Biochemist: The target is EspC, an excreted virulence factor from Nocardia, or possibly one domain of it. We start from a 73-residue minibinder with three helices.

Target: MSGSNALSVDIEGLRGAAATLRDGSATLRRQSRRVDDHAFGGSGEQAGRNYARQGSAVHSGFEHVADCLRNWGMALAATADVFDSAASEYQRLDRERAARISGG

Starting binder: DKKKLKKLIKKALKALKKFLKGMKKKMKDDDDKEELKEAADKLVEALDALMEALGVSPSKRASLLKIIRSAAE

Predicted complex (target, then binder):
């Protein structure tokens, strides 16, 4: 039981890293929504005709930040998917080898 | 087989750590784009090799890697 821990630590580590990445992705998505909410909420009420022209540049800046956070979140989730796939394949290979050793 | 997969996983984890560091740097200082771009290229390379070893189709690999590249822009 304890010995398998030394041999399979990478599998649990990979799944843990994937979970952490997914938590980070969710956090970034939440921050992206907060940026969008502030940009749109402020714009809708404060927009006068003059502010609308200058507000367009400000809205573009907030939209850029929100897009960046969203893209970062998507990148973390995609990486997590790859790590989960790698952990599953590594685990499959471990089970296959263990079956062979036990005489099959 | 298993050794190759473990090596590719280690490379991907290393590249991921650099990517996360680059992301945090860019959050603090938007001028620091080059570190994130360089780290993203390394992560793309490592994940592509890992996905290939896992048998992921070329079109699915391209889709996932595009997401990571976009994060560095």
């Amino acid at each position: 039981m304890s010995g398998s821990n030394a041999l399979s630590v990478d599998i649990e580590g990979l799944r843990g890293a994937a979970a952490t990445l997914r938590d980070g992705s969710a956090t970034l998505r939440r921050q992206s929504r907060r940026v969008d909410d502030h940009a749109f909420g402020g714009s809708g009420e404060q927009a006068g005709r003059n502010y609308a022209r200058q507000g367009s540049a400000v809205h573009s800046g907030f939209e850029h930040v929100a897009d960046c956070l969203r893209n970062w979140g998507m990148a973390l989730a995609a990486t997590a998917d790859v790590f989960d796939s790698a952990a599953s394949e590594y685990q499959r290979l471990d089970r296959e080898r263990a079956a062979r050793i036990s005489g099959g | 087989d298993k050794k190759k997969l473990k090596k590719l996983i280690k490379k991907a984890l290393k590249a991921l750590k650099k990517f996360l560091k680059g992301m945090k740097k860019k959050m603090k200082d938007d001028d620091d784009k080059e570190e994130l771009k360089e780290a993203a290229d390394k992560l793309v390379e490592a994940l592509d090799a890992l996905m290939e070893a896992l048998g992921v189709s070329p079109s699915k690999r391209a889709s996932l890697l595009k997401i990571i590249r976009s994060a560095a822009e």

Where is the site?

Structural biologist: Mostly along the target helix running from Asn71 to Arg97, with Leu14 and Leu21 alongside. Every structure and binding outcome here is a computer prediction, not a measurement.

Biochemist: The first candidate puts leucine in place of the binder's Ile68.

Structural biologist: Ile68, in helix 3, rests on target Ala75. The modelled interaction gets much weaker, and no reliable complex emerges. The two side chains are isomers, so shape probably matters here.

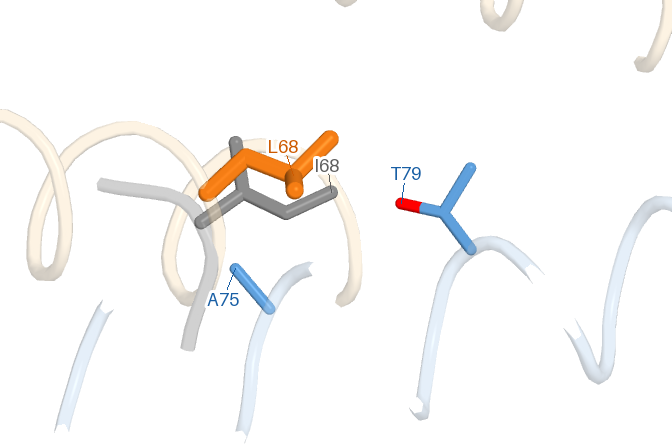
Leucine in place of Ile68 near target Ala75 and Thr79, with the old side chain gray, the new one orange and target residues blue. Only one of the repeated predictions is pictured each time, with dashes for its possible hydrogen bonds; a bond that most other predictions lack is treated as absent in the text.

Biochemist: What about phenylalanine in place of Leu16, tryptophan in place of Phe19, asparagine in place of Leu36 and alanine in place of Leu43?

Structural biologist: On the target, Leu16 touches Leu21, Thr79 and Phe83, Phe19 meets Ala75, Leu36 meets Trp72, and Leu43 grazes Thr79. The calculation strongly disfavors the set, leaving the placement uncertain. Crowding or lost hydrophobic packing could be responsible.

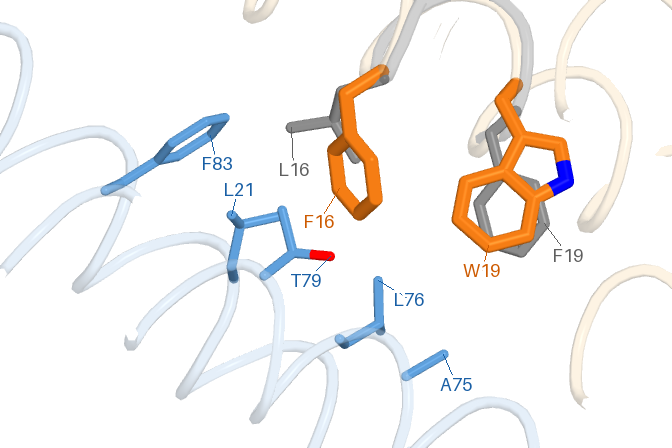
Phenylalanine in place of Leu16 and tryptophan in place of Phe19, with target Leu21, Ala75, Thr79 and Phe83.

Biochemist: And alanine in place of Leu8, proline in place of Met27, lysine in place of Glu38 and valine in place of Leu64?

Structural biologist: Met27 lies on target Trp72, and Leu64 on Ala78 and Val82; the others make no lasting contact. This is expected to hurt badly, with no dependable binding arrangement. Proline disrupts helices, making it a suspect, though it is not isolated.

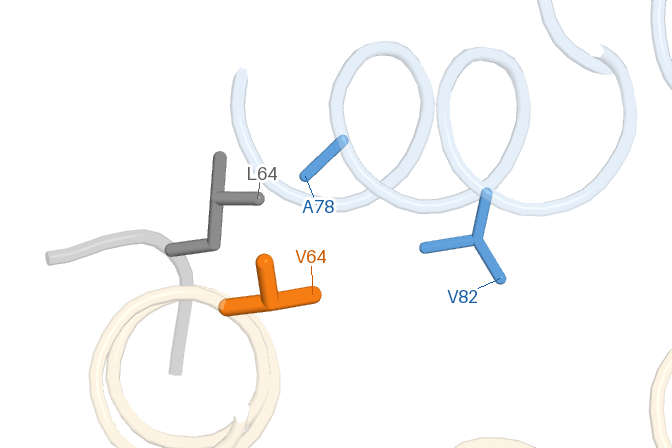
Valine in place of Leu64, with target Ala78 and Val82.

Biochemist: Next come glutamate in place of Leu5, leucine in place of Ala12, glutamine in place of Leu43 and isoleucine in place of Leu54.

Structural biologist: Leu5 covers target Glu89 and Tyr90, Ala12 faces Phe83, Leu43 grazes Thr79, and Leu54 spans Ser85, Ala86 and Glu89. The modelled interaction weakens sharply, and the docking becomes unreliable. Charge repulsion at target Glu89 or crowding at Phe83 may contribute.

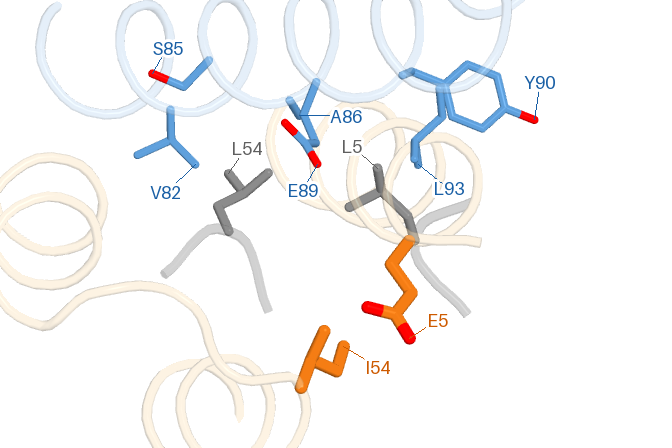
Isoleucine in place of Leu54 and glutamate in place of Leu5, overlaid on the earlier pose, with target Ser85, Ala86, Glu89 and Tyr90.

Biochemist: How does lysine in place of Val56 fare?

Structural biologist: Val56 sits in a loop without steady target contact. The modelled interaction gets stronger, and this becomes the working design. Lys56 hydrogen-bonds to target Ser85, probably because its long, polar side chain reaches where valine cannot.

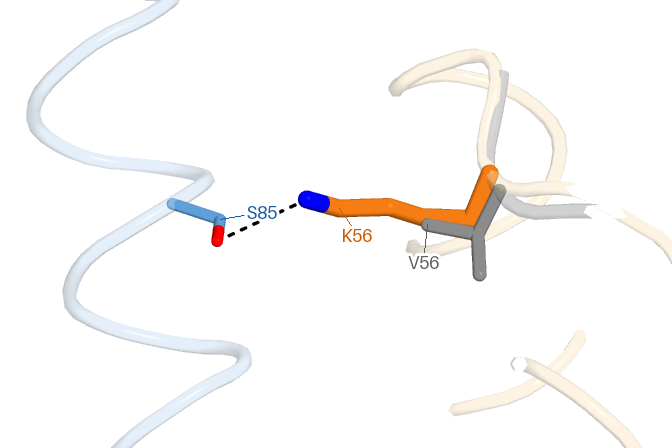
Lysine in place of Val56, with target Ser85.

Biochemist: Then glutamate in place of Lys2, serine in place of Lys26 and alanine in place of Val44?

Structural biologist: Lys2 touches target Tyr90 and forms a salt bridge with Asp94, but lies near positively charged Arg97. Lys26 touches target Trp72, while Val44 has no regular partner. The calculation favors the trio, which joins the working design. Glu2 now pairs with target Arg97, though close to Asp94's like charge, and Ser26 still meets Trp72. The new pairing may suit better, but the credit cannot be divided.

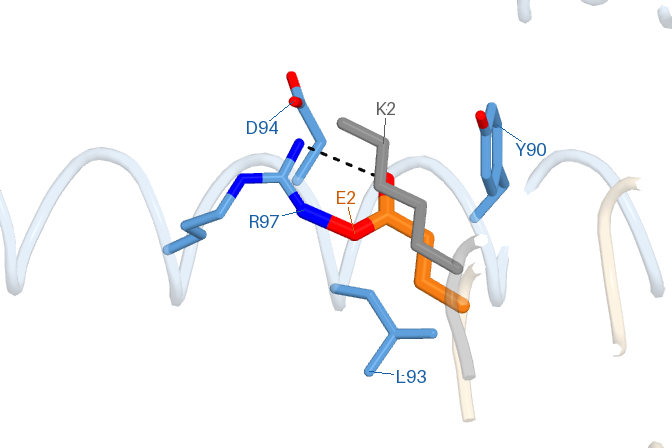
Glutamate in place of Lys2, with target Tyr90, Asp94 and Arg97.

Biochemist: Consider glutamine in place of Ala12, leucine in place of Met23 and isoleucine in place of Met27.

Structural biologist: Ala12 faces target Phe83, both methionines touch Trp72, and Met23 also reaches Leu76. These are expected to hurt considerably, and no trustworthy complex results. Position 12 may lack room, or branched side chains may fit less well than flexible methionine.

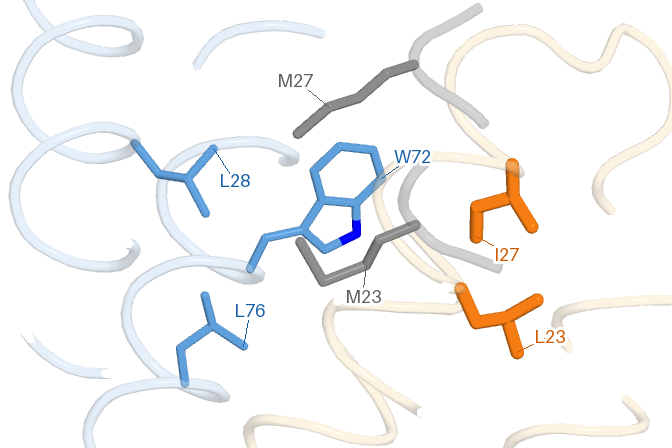
Leucine in place of Met23 and isoleucine in place of Met27, overlaid on the earlier pose, with target Trp72 and Leu76.

Biochemist: What of methionine in place of Glu2, glutamine in place of Met27, phenylalanine in place of Leu64 and leucine in place of Ile67?

Structural biologist: Glu2 pairs with target Arg97, Met27 touches Trp72, Leu64 touches Ala78, and Ile67 covers Met74 and Ala75. The set is heavily disfavored by the calculation, without a convincing placement. Losing the salt bridge or reshaping helix 3's contact face could explain it.

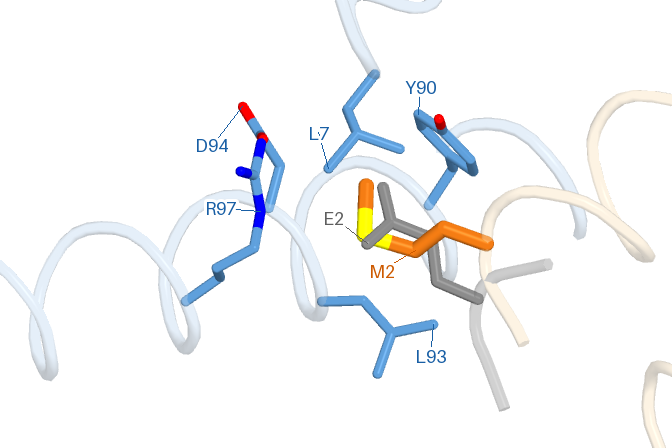
Methionine in place of Glu2, with target Tyr90, Asp94 and Arg97.

Biochemist: Now valine in place of Lys6, phenylalanine in place of Met27, leucine in place of Ser70 and arginine in place of Glu73.

Structural biologist: Lys6 touches target Val9 and Met27 touches Trp72, while Ser70 and Glu73 brush Asn71 and His64 respectively. The modelled interaction hardly changes, so the working design stays. Val6 meets target Leu7, Val9 and Tyr90, Phe27 keeps Trp72, Leu70 rests on Asn71, and Arg73 finds no steady partner. The added contacts bring no evident net gain.

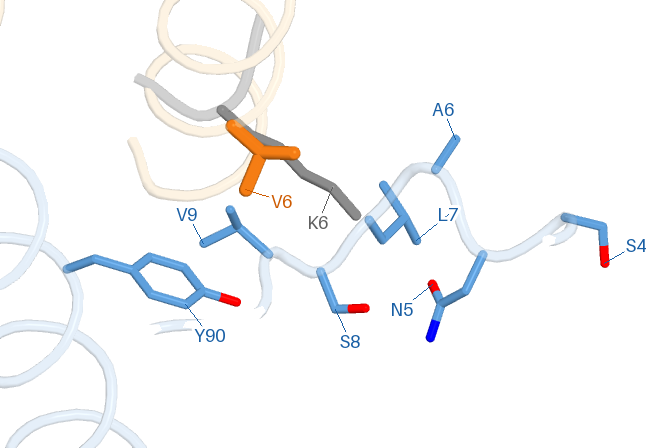
Valine in place of Lys6, with target Leu7, Val9 and Tyr90.

Biochemist: And phenylalanine in place of Leu36, alone?

Structural biologist: Leu36, in helix 2, leans on target Trp72. The calculation is indifferent, and the mutation is not kept. Phe36 only skims Trp72, while binder Met27 gains target Leu28, perhaps compensating.

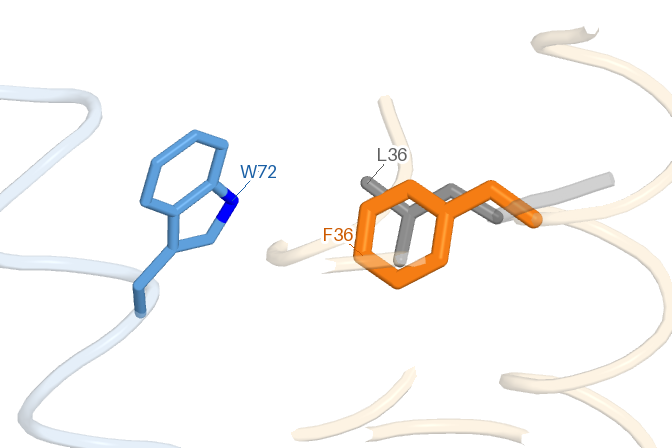
Phenylalanine in place of Leu36, with target Trp72.

Biochemist: Suppose phenylalanine in place of Leu36 comes with serine in place of Asp1, valine in place of Leu64 and arginine in place of Ser70.

Structural biologist: Leu36 touches target Trp72, Leu64 touches Ala78, Ser70 brushes Asn71, and Asp1 has no steady partner. The combination is expected to help, and all four enter the working design. Arg70 lies against target Asn71, whereas Ser1 only grazes Leu93, Phe36 Trp72, and Val64 Ala78 and Val82. Arginine's reach may contribute, but Leu70 also reached that residue without net benefit, so the cause is unclear.

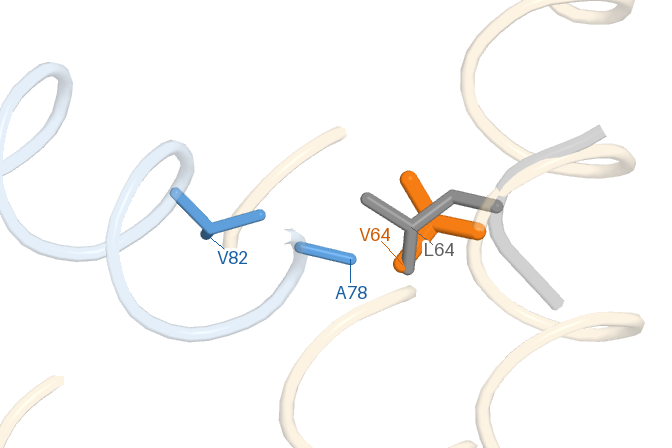
Valine in place of Leu64, with target Ala78 and Val82.

Biochemist: What does histidine in place of Leu43 do?

Structural biologist: Leu43 makes only glancing contact with target Thr79. The modelled interaction stays about level, and leucine remains. His43 packs against Thr79 and hydrogen-bonds to it, and binder Leu16 also reaches it. The cost of burying a polar group may cancel the gain.

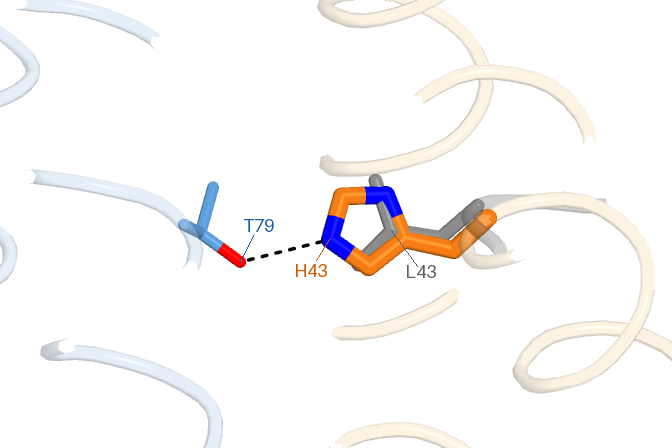
Histidine in place of Leu43, with target Thr79.

Biochemist: How about alanine in place of Leu8, glycine in place of Met27 and alanine in place of Asp32?

Structural biologist: Only Met27 steadily touches the target, at Trp72. The set is expected neither to help nor to hurt, and is not adopted. Gly27 scarcely reaches Trp72, binder Ser26 loses it, and neither alanine engages. Binder Leu50 and Ile67 gain target Phe83 and Ala78, possibly compensating. Met27's side chain looks dispensable.

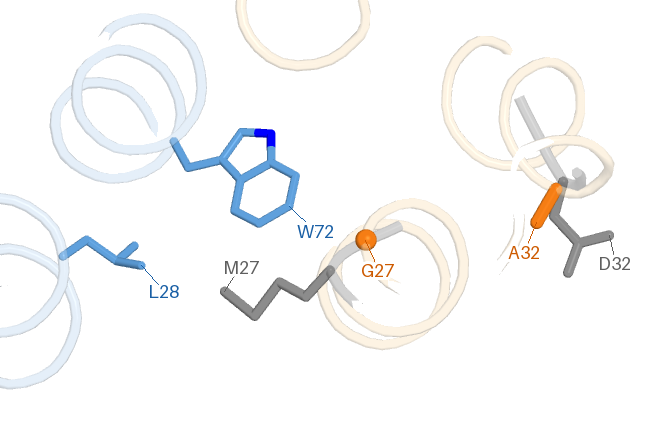
Glycine in place of Met27 and alanine in place of Asp32, with target Leu28 and Trp72.

Biochemist: Take histidine in place of Met51, tryptophan in place of Val64 and glutamine in place of Arg70.

Structural biologist: Met51 rests on target Val82, Val64 skims Ala78 and Val82, and Arg70 touches Asn71. The modelled interaction gets far weaker. Trp64 presses on Ala78 and Val82, but His51 nearly loses Val82, Gln70 leaves Asn71, and binder Lys56 loses its hydrogen bond. Extra bulk apparently cannot replace those contacts, and may displace them.

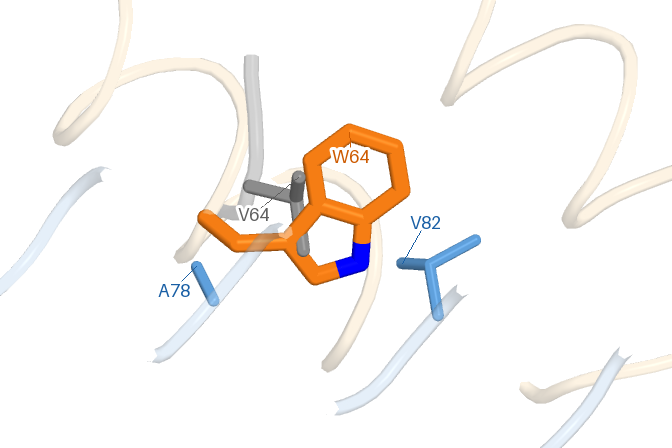
Tryptophan in place of Val64, with target Ala78 and Val82.

Biochemist: And tryptophan in place of Ile68?

Structural biologist: Ile68 still sits on target Ala75. The calculation strongly disfavors this mutation. Trp68 touches target Trp72 and Ala75 and hydrogen-bonds to Thr79, but binder Phe19 shifts from Ala75 to Trp72, and Met23 loses Trp72 and Leu76. Given the leucine result, this spot seems to need isoleucine's particular shape.

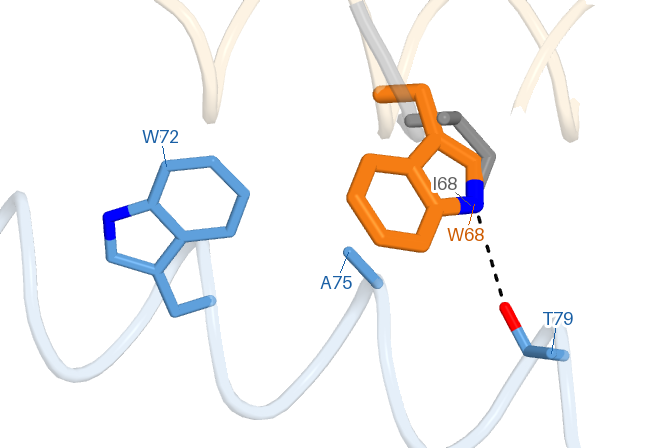
Tryptophan in place of Ile68, with target Trp72, Ala75 and Thr79.

Biochemist: What about leucine in place of Ala71?

Structural biologist: Ala71 nestles against target Trp72, hydrogen-bonding to it through the backbone. The mutation is expected to hurt. Leu71 touches target Asn71, Trp72 and Ala75, but the hydrogen bond disappears and binder Phe19 loses Ala75. A small side chain probably permits the closer approach.

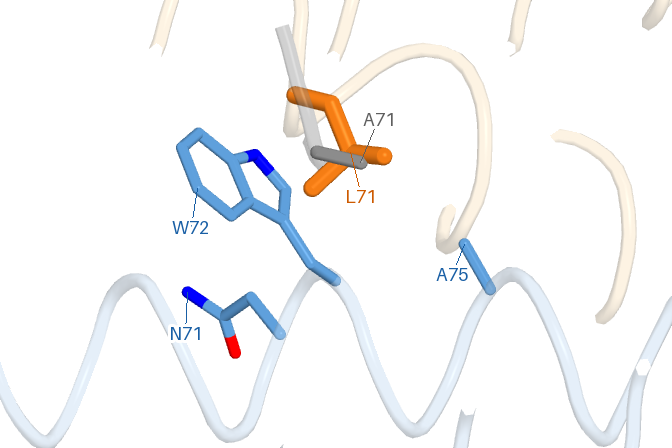
Leucine in place of Ala71, with target Asn71, Trp72 and Ala75.

Biochemist: Then methionine in place of Leu54, alanine in place of Ser63 and lysine in place of Arg70?

Structural biologist: Leu54 spans target Ser85, Ala86 and Glu89, Arg70 touches Asn71, and Ser63 has no steady contact. The calculation shows no real preference, so the working design stands. Met54 and Lys70 keep the same partners, plausibly through similar chemistry, although binder Lys56 loses its hydrogen bond.

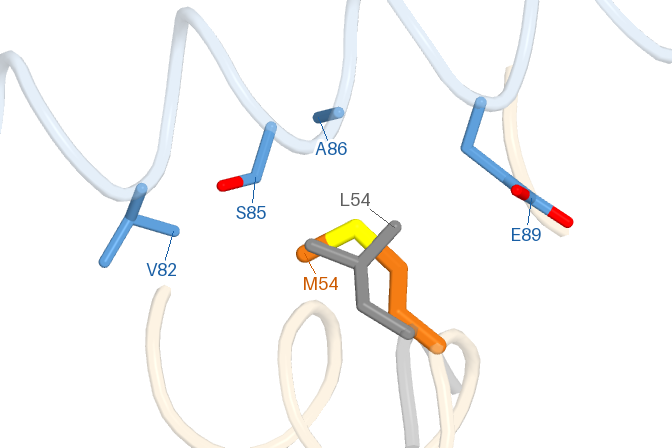
Methionine in place of Leu54, with target Ser85, Ala86 and Glu89.

Biochemist: And glutamine in place of Lys6, leucine in place of Phe19 and phenylalanine in place of Leu20?

Structural biologist: Lys6 touches target Val9 and Tyr90, Phe19 covers Ala75, and Leu20 grazes Leu21 and Leu76. The modelled interaction becomes much weaker. Gln6 keeps its partners and Phe20 packs more fully, but Leu19 moves to target Trp72, which binder Ser26 and Met27 lose. Rearranged packing along helix 1 is a likely cause.

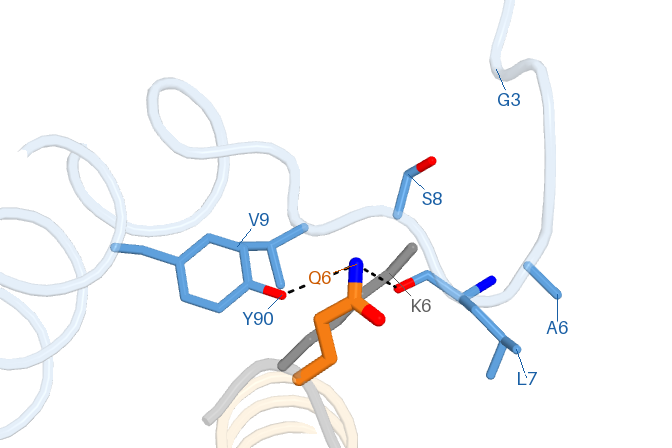
Glutamine in place of Lys6, with target Val9 and Tyr90.

Biochemist: Which design comes out best overall?

Structural biologist: The one carrying Ser1, Glu2, Ser26, Phe36, Ala44, Lys56, Val64 and Arg70. Its modelled interaction is far stronger than the starting design's, and its interface is confidently predicted.

Final binder: SEKKLKKLIKKALKALKKFLKGMKKSMKDDDDKEEFKEAADKLAEALDALMEALGKSPSKRASVLKIIRRAAE

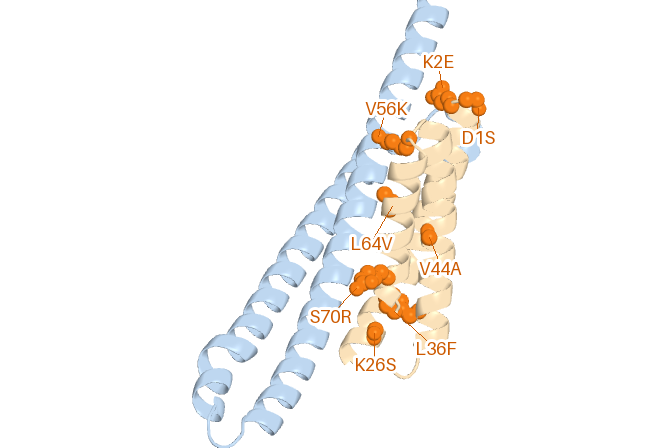
The final complex, with the target pale blue, the binder pale orange and side chains that differ from the start as orange spheres.

Biochemist: So what does this target want from a binder?

Structural biologist: The predictions favor a fitted hydrophobic face. Binder Ile9, Ala12, Leu13 and Leu16 cover target Leu14, Leu21 and Phe83, while Leu47, Leu50, Met51 and Leu54 line the stretch from Thr79 to Glu89. Around target Trp72 and Ala75, they favor isoleucine at binder position 68 and small alanine at 71, and, less certainly, Phe19 and Met23.

At the edges, the favored design has long or charged side chains: Lys56 for target Ser85 and, on evidence from grouped mutations, Glu2 for Arg97 and Arg70 for Asn71. Binder positions 27, 36 and 43 tolerate some variation. The predictions argue against reshaping position 68, enlarging 71 and, tentatively, adding bulk at 12 or 64 or proline within a helix. A new contact is not expected to help if it displaces the packing around it.